A lysine on one helix of the target, ornithine carbamoyltransferase from Enterobacterales, offers a binder several kinds of contact at once: a positive charge, a long hydrocarbon stem and an accessible backbone. Our starting design, a 68-residue minibinder, is modelled against it.

Target sequence: MKNLHNEIMNIIQYAIDNPYQFGTNDCNIIVLKLIDLINGTTALSNRQYTSVKEGIAGLNKEGWNHTGEIVEAYCKPVEAVIDGDIWLDPDNPLIMAVVVSGRVLGVTADHDGFELQPKPTKGKYYRVRKHIDG

Starting binder: SYEEELRRFEREKQEFKDIVLDVLDESGGNPEKNERAQRASRALGAAQKATTPEELEAAIRIFFPPGQ

Folding the sequences together gives this model.
């Protein structure tokens, strides 16, 4: 069995090392990969889309308005954060980030990649619940 | 009938969501690219939460403010 923290860091490192791309390296897919990793599942992150509209349409077909609803369903709110926790923007359903090393994995200003950024002062933090299906 | 009104509401909600999603995709999925993209992103969030025609109208006014 692989070390979970190392697998989380592998997801984060992939995001940093590759350009932003809908469906493979965007903030939603990174969060969904993290939830799948911790739960030992594959279905949440198994998606193909090349645009925001296409991504949302796929979620809508499954009964979700946006990825934040999946986060709320699979995660619990937390006050003190650890690596792998998820930050959700309070107003914008498209903005979320993974916590790592006291920072967040944020999209660059040019929207072409990811970098570590200071934690936002607004919004909520969540931790993936383990073993939801037992 | 109530069912017909609900179907009309959901159709109108989806039509508006499609407009703002197209704007977001024109900005490369960047909700902070410019003021229009920022309005589209906020309006999307409000529209997704809307369960009444009044709430949907409020979301629409975020994207199409009066006196623009």
């Amino acid at each position: 069995m692989k070390n979970l923290h190392n697998e989380i860091m592998n997801i984060i490192q992939y995001a940093i090392d590759n350009p932003y791309q809908f469906g493979t390296n965007d903030c939603n897919i990174i969060v969904l990969k993290l939830i799948d990793l911790i739960n030992g599942t594959t279905a949440l992150s198994n998606r193909q889309y090349t645009s925001v509209k296409e991504g949302i349409a796929g979620l809508n077909k499954e009964g979700w308005n946006h990825t934040g609803e999946i986060v709320e369903a699979y995660c619990k709110p937390v006050e003190a954060v650890i690596d792998g926790d998820i930050w959700l923007d309070p107003d914008n359903p498209l903005i979320m980030a993974v916590v790592v090393s006291g920072r967040v994995l944020g999209v660059t200003a040019d929207h072409d990649g990811f970098e570590l950024q200071p934690k936002p002062t607004k919004g909520k933090y969540y931790r993936v619940r383990k073993h939801i299906d037992g | 009938s109530y069912e017909e009104e609900l179907r009309r509401f959901e159709r109108e909600k989806q039509e508006f969501k499609d407009i703002v999603l197209d704007v977001l995709d024109e900005s490369g999925g960047n909700p902070e690219k410019n003021e229009r993209a920022q309005r589209a992103s906020r309006a999307l969030g409000a529209a997704q939460k809307a369960t009444t025609p009044e709430e949907l109208e409020a979301a629409i006014r975020i994207f199409f403010p009066p006196g623009q």

The lysine is target Lys53. From the binder's first helix, Asp18 and Leu21 rest against it, Asp22 forms a salt bridge with it, and Asp25 hydrogen-bonds to its backbone and that of neighbouring Val52. The binder's loop reaches target Ile95 and His111, and its second helix meets target Asn65 and Asn92.

All structures are predicted, and every effect comes from comparing computed interfaces, not from measurement. Each candidate is built from, and compared with, the best design so far, called the template.

## Candidate 1: positions 31 and 44

Changing proline 31 to valine and leucine 44 to valine is predicted to weaken binding. Val31 keeps the proline's contact with target Ile95, and neither residue at binder position 44 touches the target consistently. The contacts do not explain the loss.

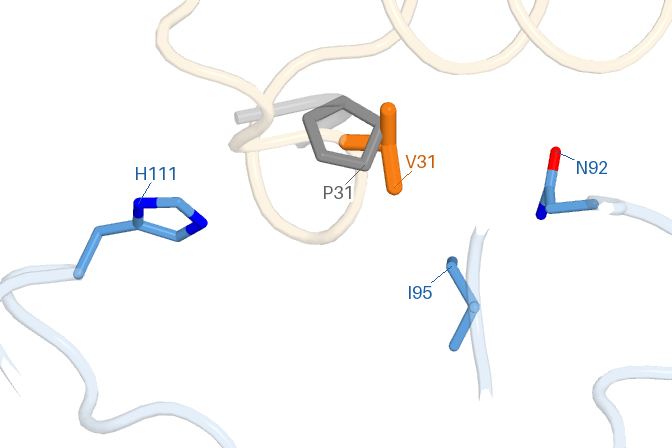
Proline 31 to valine, with the old side chain in gray, the new one in orange, and target Asn92, Ile95 and His111 in blue. The close-ups each come from a single predicted structure, whose polar contacts are dashed; the text counts only contacts that most of the models share.

## Candidate 2: position 25

With aspartate 25 changed to glycine, predicted affinity decreases sharply. The aspartate lies against target Ser51 and Val52 and bonds to the backbone of Val52 and Lys53; without it, the binder cannot be placed reliably. A carboxylate suits the free amide groups at the start of a helix, so the substitution probably removes an anchor.

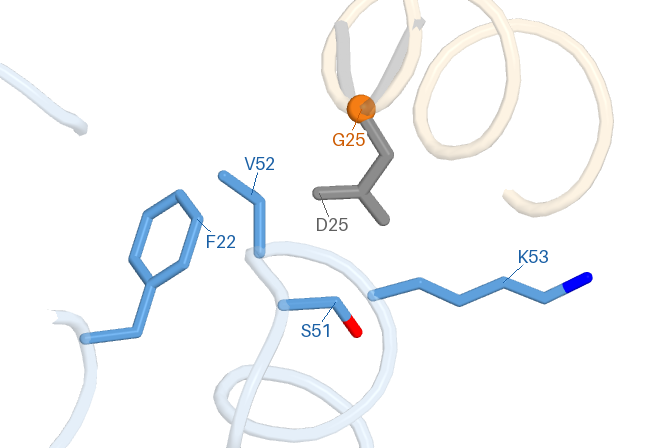
Aspartate 25 to glycine, laid onto the template's pose, with target Phe22, Ser51, Val52 and Lys53.

## Candidate 3: position 29

The substitution of glycine 29 to lysine is predicted to weaken binding greatly. This loop glycine only grazes target Phe22, Val52 and His111, and the lysine version has no dependable placement. There may be too little room for a long side chain.

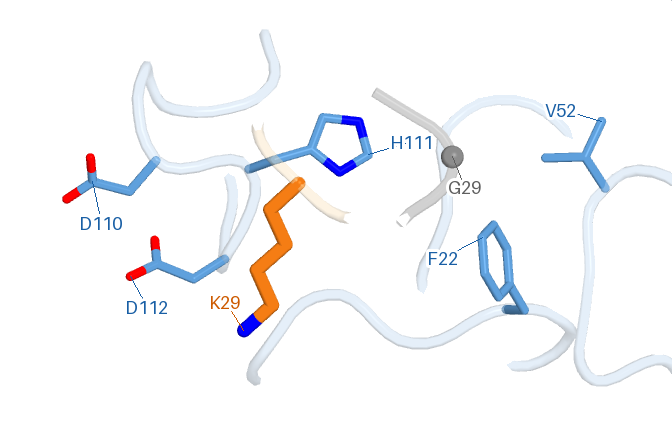
Glycine 29 to lysine, superimposed on the template's pose, near target Phe22, Val52 and His111.

## Candidate 4: positions 21 and 30

Here leucine 21 goes to methionine and asparagine 30 to leucine, and predicted affinity decreases. In the template, Leu21 touches target Lys53 and Ile56, while Asn30 meets target His111. The candidate's position is uncertain, and the loss cannot be assigned to either substitution.

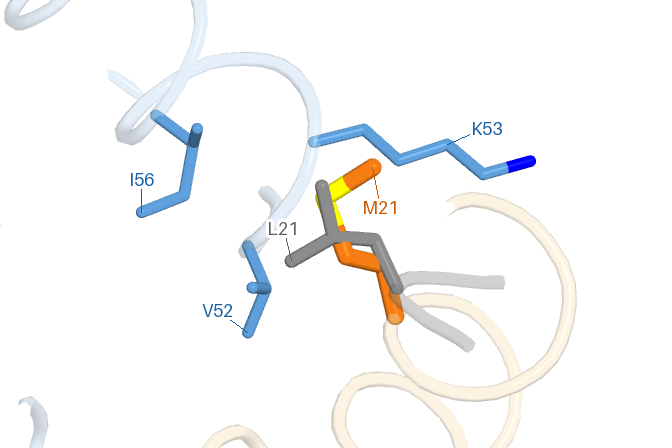
Leucine 21 to methionine beside target Val52, Lys53 and Ile56.

## Candidate 5: positions 29 and 32

Taking glycine 29 to arginine and glutamate 32 to methionine is predicted to weaken binding. Both original residues touch the target lightly, Glu32 at target Ile95, and the candidate finds no clear docking arrangement. Crowding at binder position 29 is again plausible, though the methionine may contribute.

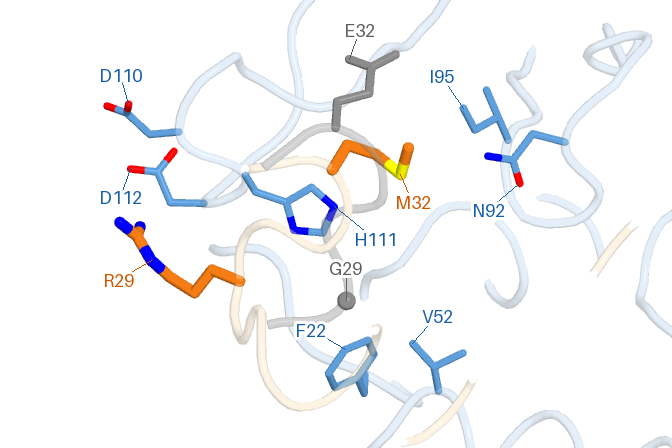
Glycine 29 to arginine and glutamate 32 to methionine, laid onto the template's pose, near target Phe22, Val52, Ile95 and His111.

## Candidate 6: position 22

Predicted affinity decreases steeply on changing aspartate 22 to proline. The charge that pairs with target Lys53 is gone, and the binder's placement becomes unreliable. Proline also lacks the amide hydrogen that a helix needs, so the damage could lie in the binder's own backbone.

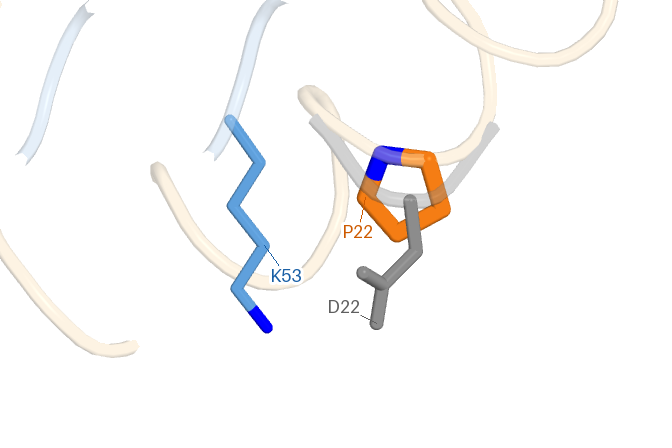
Aspartate 22 to proline next to target Lys53.

## Candidate 7: positions 29 and 30

Glycine 29 to methionine, paired with asparagine 30 to leucine, is predicted to weaken binding. The original residues sit by target His111, whereas the new contacts cannot be read with confidence. Every long side chain tried at binder position 29 accompanies a loss, which suggests a problem of space or loop shape, although only lysine is tested alone.

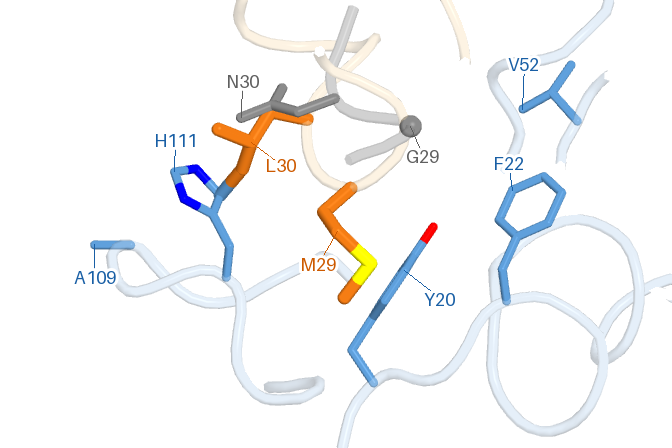
Glycine 29 to methionine and asparagine 30 to leucine among target Tyr20, Phe22, Val52, Ala109 and His111.

## Candidate 8: position 48

Changing glutamine 48 to methionine is predicted to strengthen binding. The glutamine, on the second helix, touches target Asn65 and hydrogen-bonds to its backbone. Methionine gives up that bond and settles against target Ile56, His66 and Pro93. Covering this largely nonpolar patch with a flexible hydrophobic chain appears to be the better bargain. Met48 enters the template.

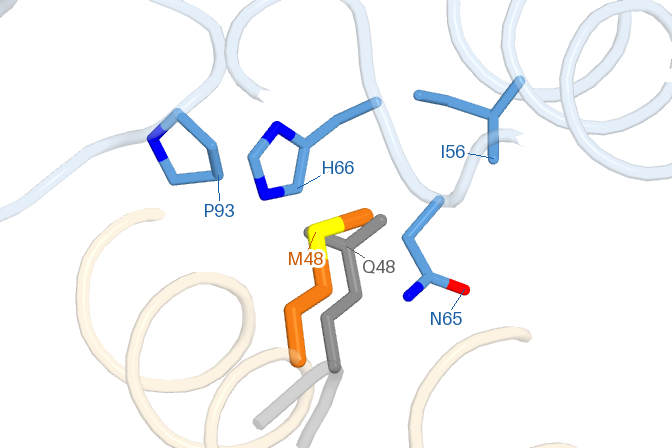
Glutamine 48 to methionine with target Ile56, Asn65, His66 and Pro93.

## Candidate 9: position 22

With aspartate 22 changed to valine, predicted affinity is essentially unchanged. Target Lys53 loses both the salt bridge and its contact with binder Asp18. Meanwhile, binder Leu21 and Leu44 reach target Val52 and Ile56 respectively, and binder Ser41 gains a backbone hydrogen bond to target Asn92. The salt bridge thus seems dispensable, pointing to helix disruption as proline's likely fault. The template keeps Asp22.

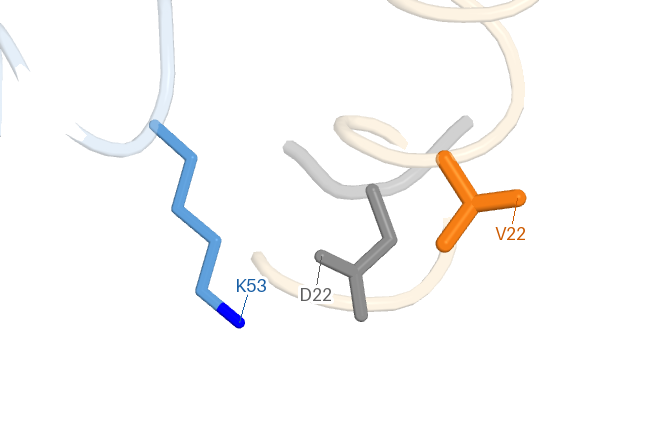
Aspartate 22 to valine beside target Lys53.

## Candidate 10: positions 30 and 49

Asparagine 30 becomes histidine and lysine 49 becomes arginine, and predicted affinity decreases. His30 stays against target His111 and adds a hydrogen bond to it. At binder position 49, a hydrogen bond shifts from the backbone of target Pro90 to that of Asp91. These contacts give no evident cause, and an added hydrogen bond clearly guarantees nothing.

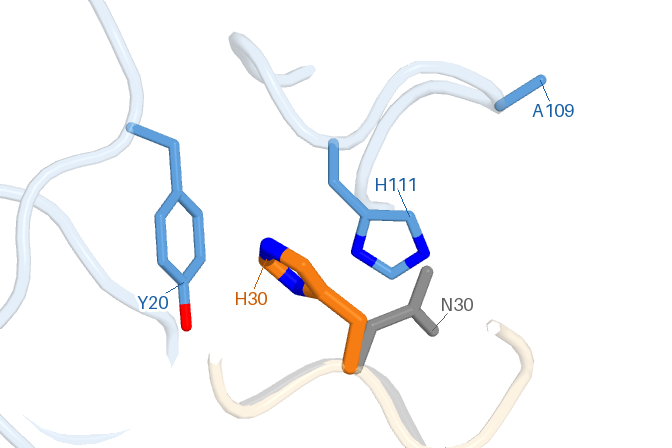
Asparagine 30 to histidine near target Tyr20, Ala109 and His111.

## Candidate 11: position 24

The substitution of leucine 24 to valine is predicted to strengthen binding greatly. From the first helix, leucine only brushes target Leu94, while valine sits against both Val52 and Leu94. Binder Pro31 now reaches target Leu94 too. A smaller residue making more contact suggests that it lets the surfaces fit more closely. Val24 is carried forward.

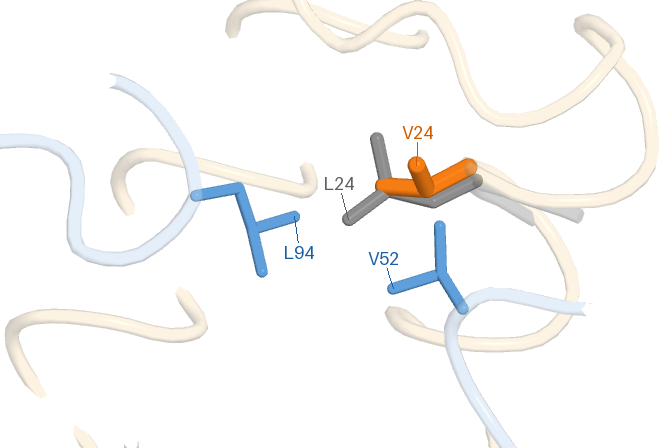
Leucine 24 to valine with target Val52 and Leu94.

## Candidate 12: position 31

When proline 31 goes to methionine, predicted affinity decreases. Either residue contacts target Leu94 and Ile95. Binder Gly28 and Gly29 gain backbone hydrogen bonds to target His111, and binder Glu32 trades target Ile95 for Val107. The loop may pay a price to fit the longer chain, but the contacts alone do not show one.

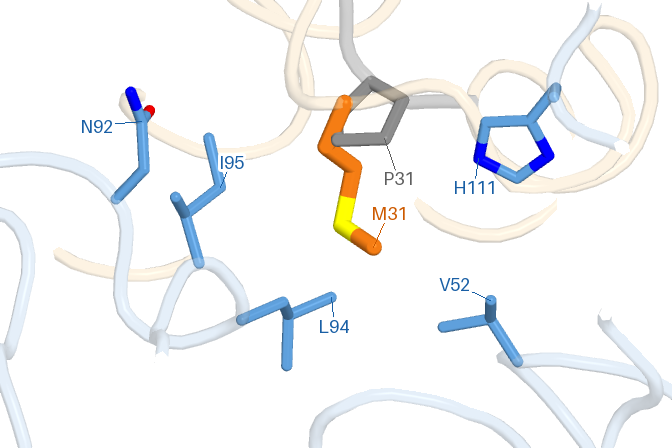
Proline 31 to methionine among target Val52, Asn92, Leu94, Ile95 and His111.

## Candidate 13: positions 31 and 41

Combining proline 31 to leucine with serine 41 to asparagine is predicted to weaken binding severely. In the template, Pro31 lies on target Leu94 and Ile95, and Ser41 hydrogen-bonds to target Asn92. The candidate has no trustworthy placement. Both substitutions add bulk facing the same target loop, so either might crowd it.

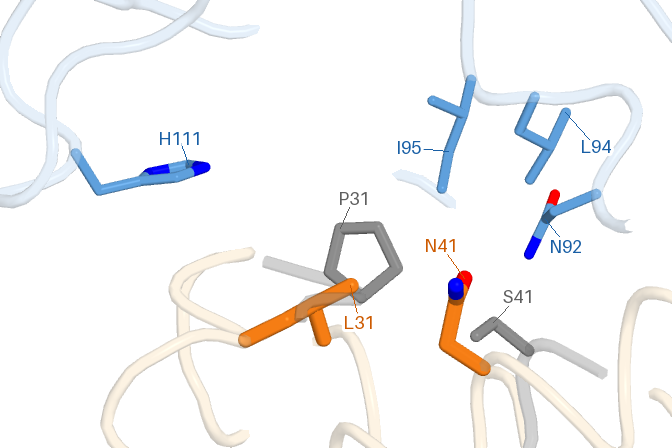
Serine 41 to asparagine and proline 31 to leucine, with target Asn92, Leu94, Ile95 and His111.

## Candidate 14: positions 18 and 25

Aspartate 18 to serine, together with aspartate 25 to asparagine, brings a large decrease in predicted affinity. Both aspartates engage target Lys53, and without them the binder's position is unresolved. Asparagine keeps aspartate's shape but not its charge, so the result fits a need for a carboxylate at binder position 25, though Ser18 may share the blame.

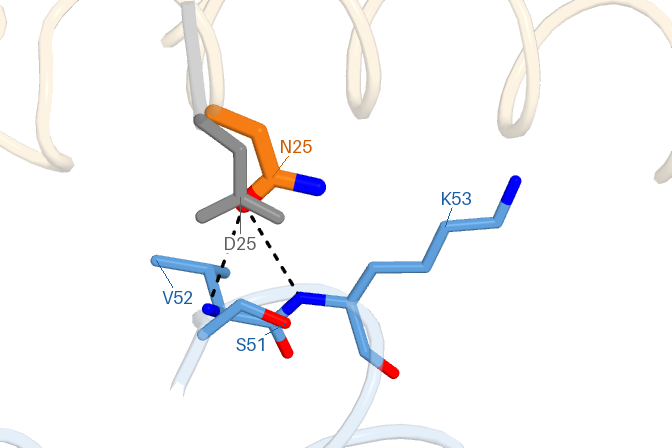
Aspartate 25 to asparagine beside target Ser51, Val52 and Lys53.

## Candidate 15: position 31

Changing proline 31 to alanine is predicted to weaken binding. Alanine retains the contact with target Leu94 but loses Ile95. Its methyl group is probably too small to span the patch.

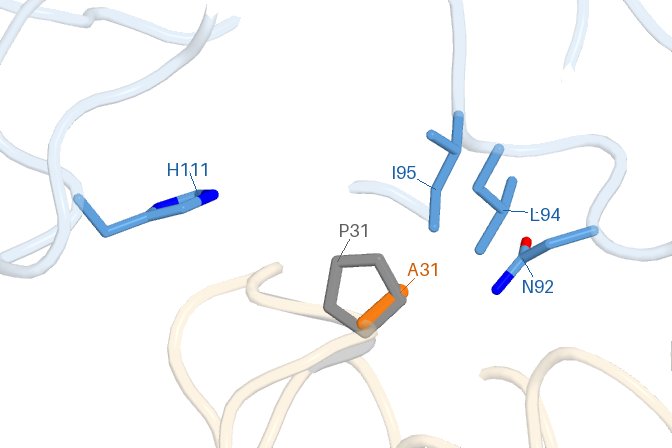
Proline 31 to alanine near target Asn92, Leu94, Ile95 and His111.

## Candidate 16: positions 31 and 41

With proline 31 changed to valine and serine 41 to glycine, predicted affinity increases. Valine preserves the contacts with target Leu94 and Ile95. Glycine gives up the hydrogen bond to target Asn92 and skims the target loop from Asp91 to Leu94. Binder Glu32 moves from target Ile95 to Val107, and both it and the backbone of binder Gly29 gain hydrogen bonds to target His111.

Removing the serine side chain may ease the fit, but this candidate alone cannot separate the substitutions. Both enter the template.

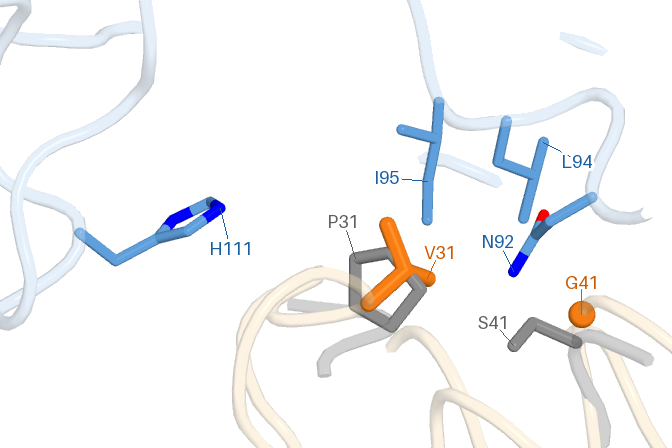
Proline 31 to valine and serine 41 to glycine, with target Asn92, Leu94, Ile95 and His111.

## Candidate 17: position 44

Taking leucine 44 to isoleucine is predicted to weaken binding. In the current template, this second-helix leucine rests on target Pro93 and Leu94, which isoleucine scarcely reaches. The two are isomers, so branching nearer the backbone probably spoils the fit.

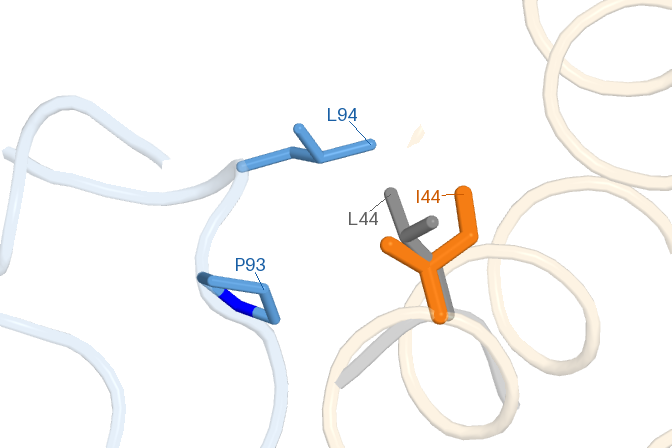
Leucine 44 to isoleucine next to target Pro93 and Leu94.

## Candidate 18: position 31

Returning valine 31 to proline leaves predicted affinity about level. Both cover target Leu94 and Ile95, while binder Glu32 goes back to target Ile95 and loses its links to Val107 and His111. Since proline serves about as well, the gain in candidate 16 most likely comes from Gly41. The template keeps Val31.

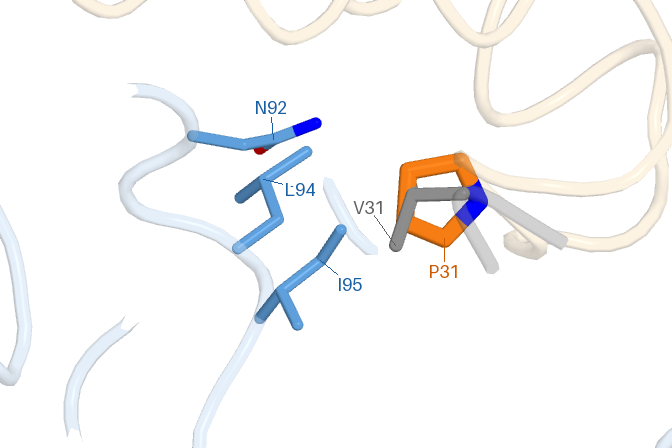
Valine 31 to proline with target Asn92, Leu94 and Ile95.

## What the predictions favor

The best design is candidate 16, which carries leucine 24 to valine, proline 31 to valine, serine 41 to glycine and glutamine 48 to methionine. Its interface is modelled with confidence, and it is predicted to bind far more strongly than the starting design.

Final binder: SYEEELRRFEREKQEFKDIVLDVVDESGGNVEKNERAQRAGRALGAAMKATTPEELEAAIRIFFPPGQ

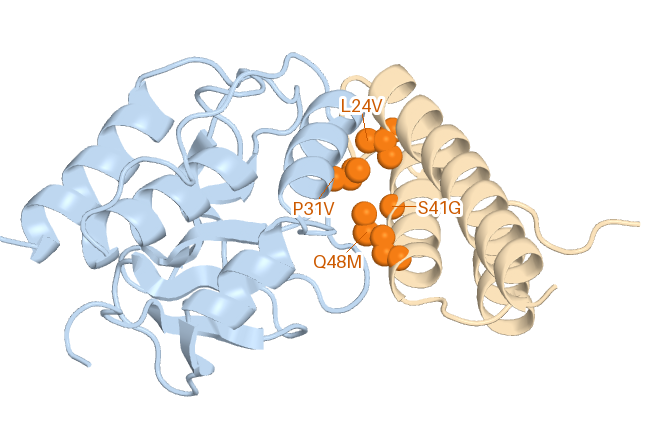
The final complex, with the target in pale blue, the binder in pale orange and side chains that differ from the start as orange spheres.

The predictions favor a polar anchor beside a closely fitted nonpolar surface. The anchor is binder Asp25, bonded to the backbone of target Val52 and Lys53. Binder Asp18 and Leu21 also flank that lysine, though neither is tested alone, and the salt bridge from binder position 22 appears optional.

On the nonpolar surface, shape seems to matter more than bulk. Binder position 24 does best with a compact valine against target Val52 and Leu94, and position 31 with valine or proline across target Leu94 and Ile95. On the binder's second helix, the predictions prefer Leu44 against target Pro93 and Leu94, and a flexible Met48 reaching target Ile56, His66 and Pro93.

Where the binder passes close to the target, at positions 29 and 41, glycine is favored. The models argue against long side chains at binder position 29, methionine or alanine at 31, isoleucine at 44, proline within the first helix at 22, and losing the carboxylate at 25.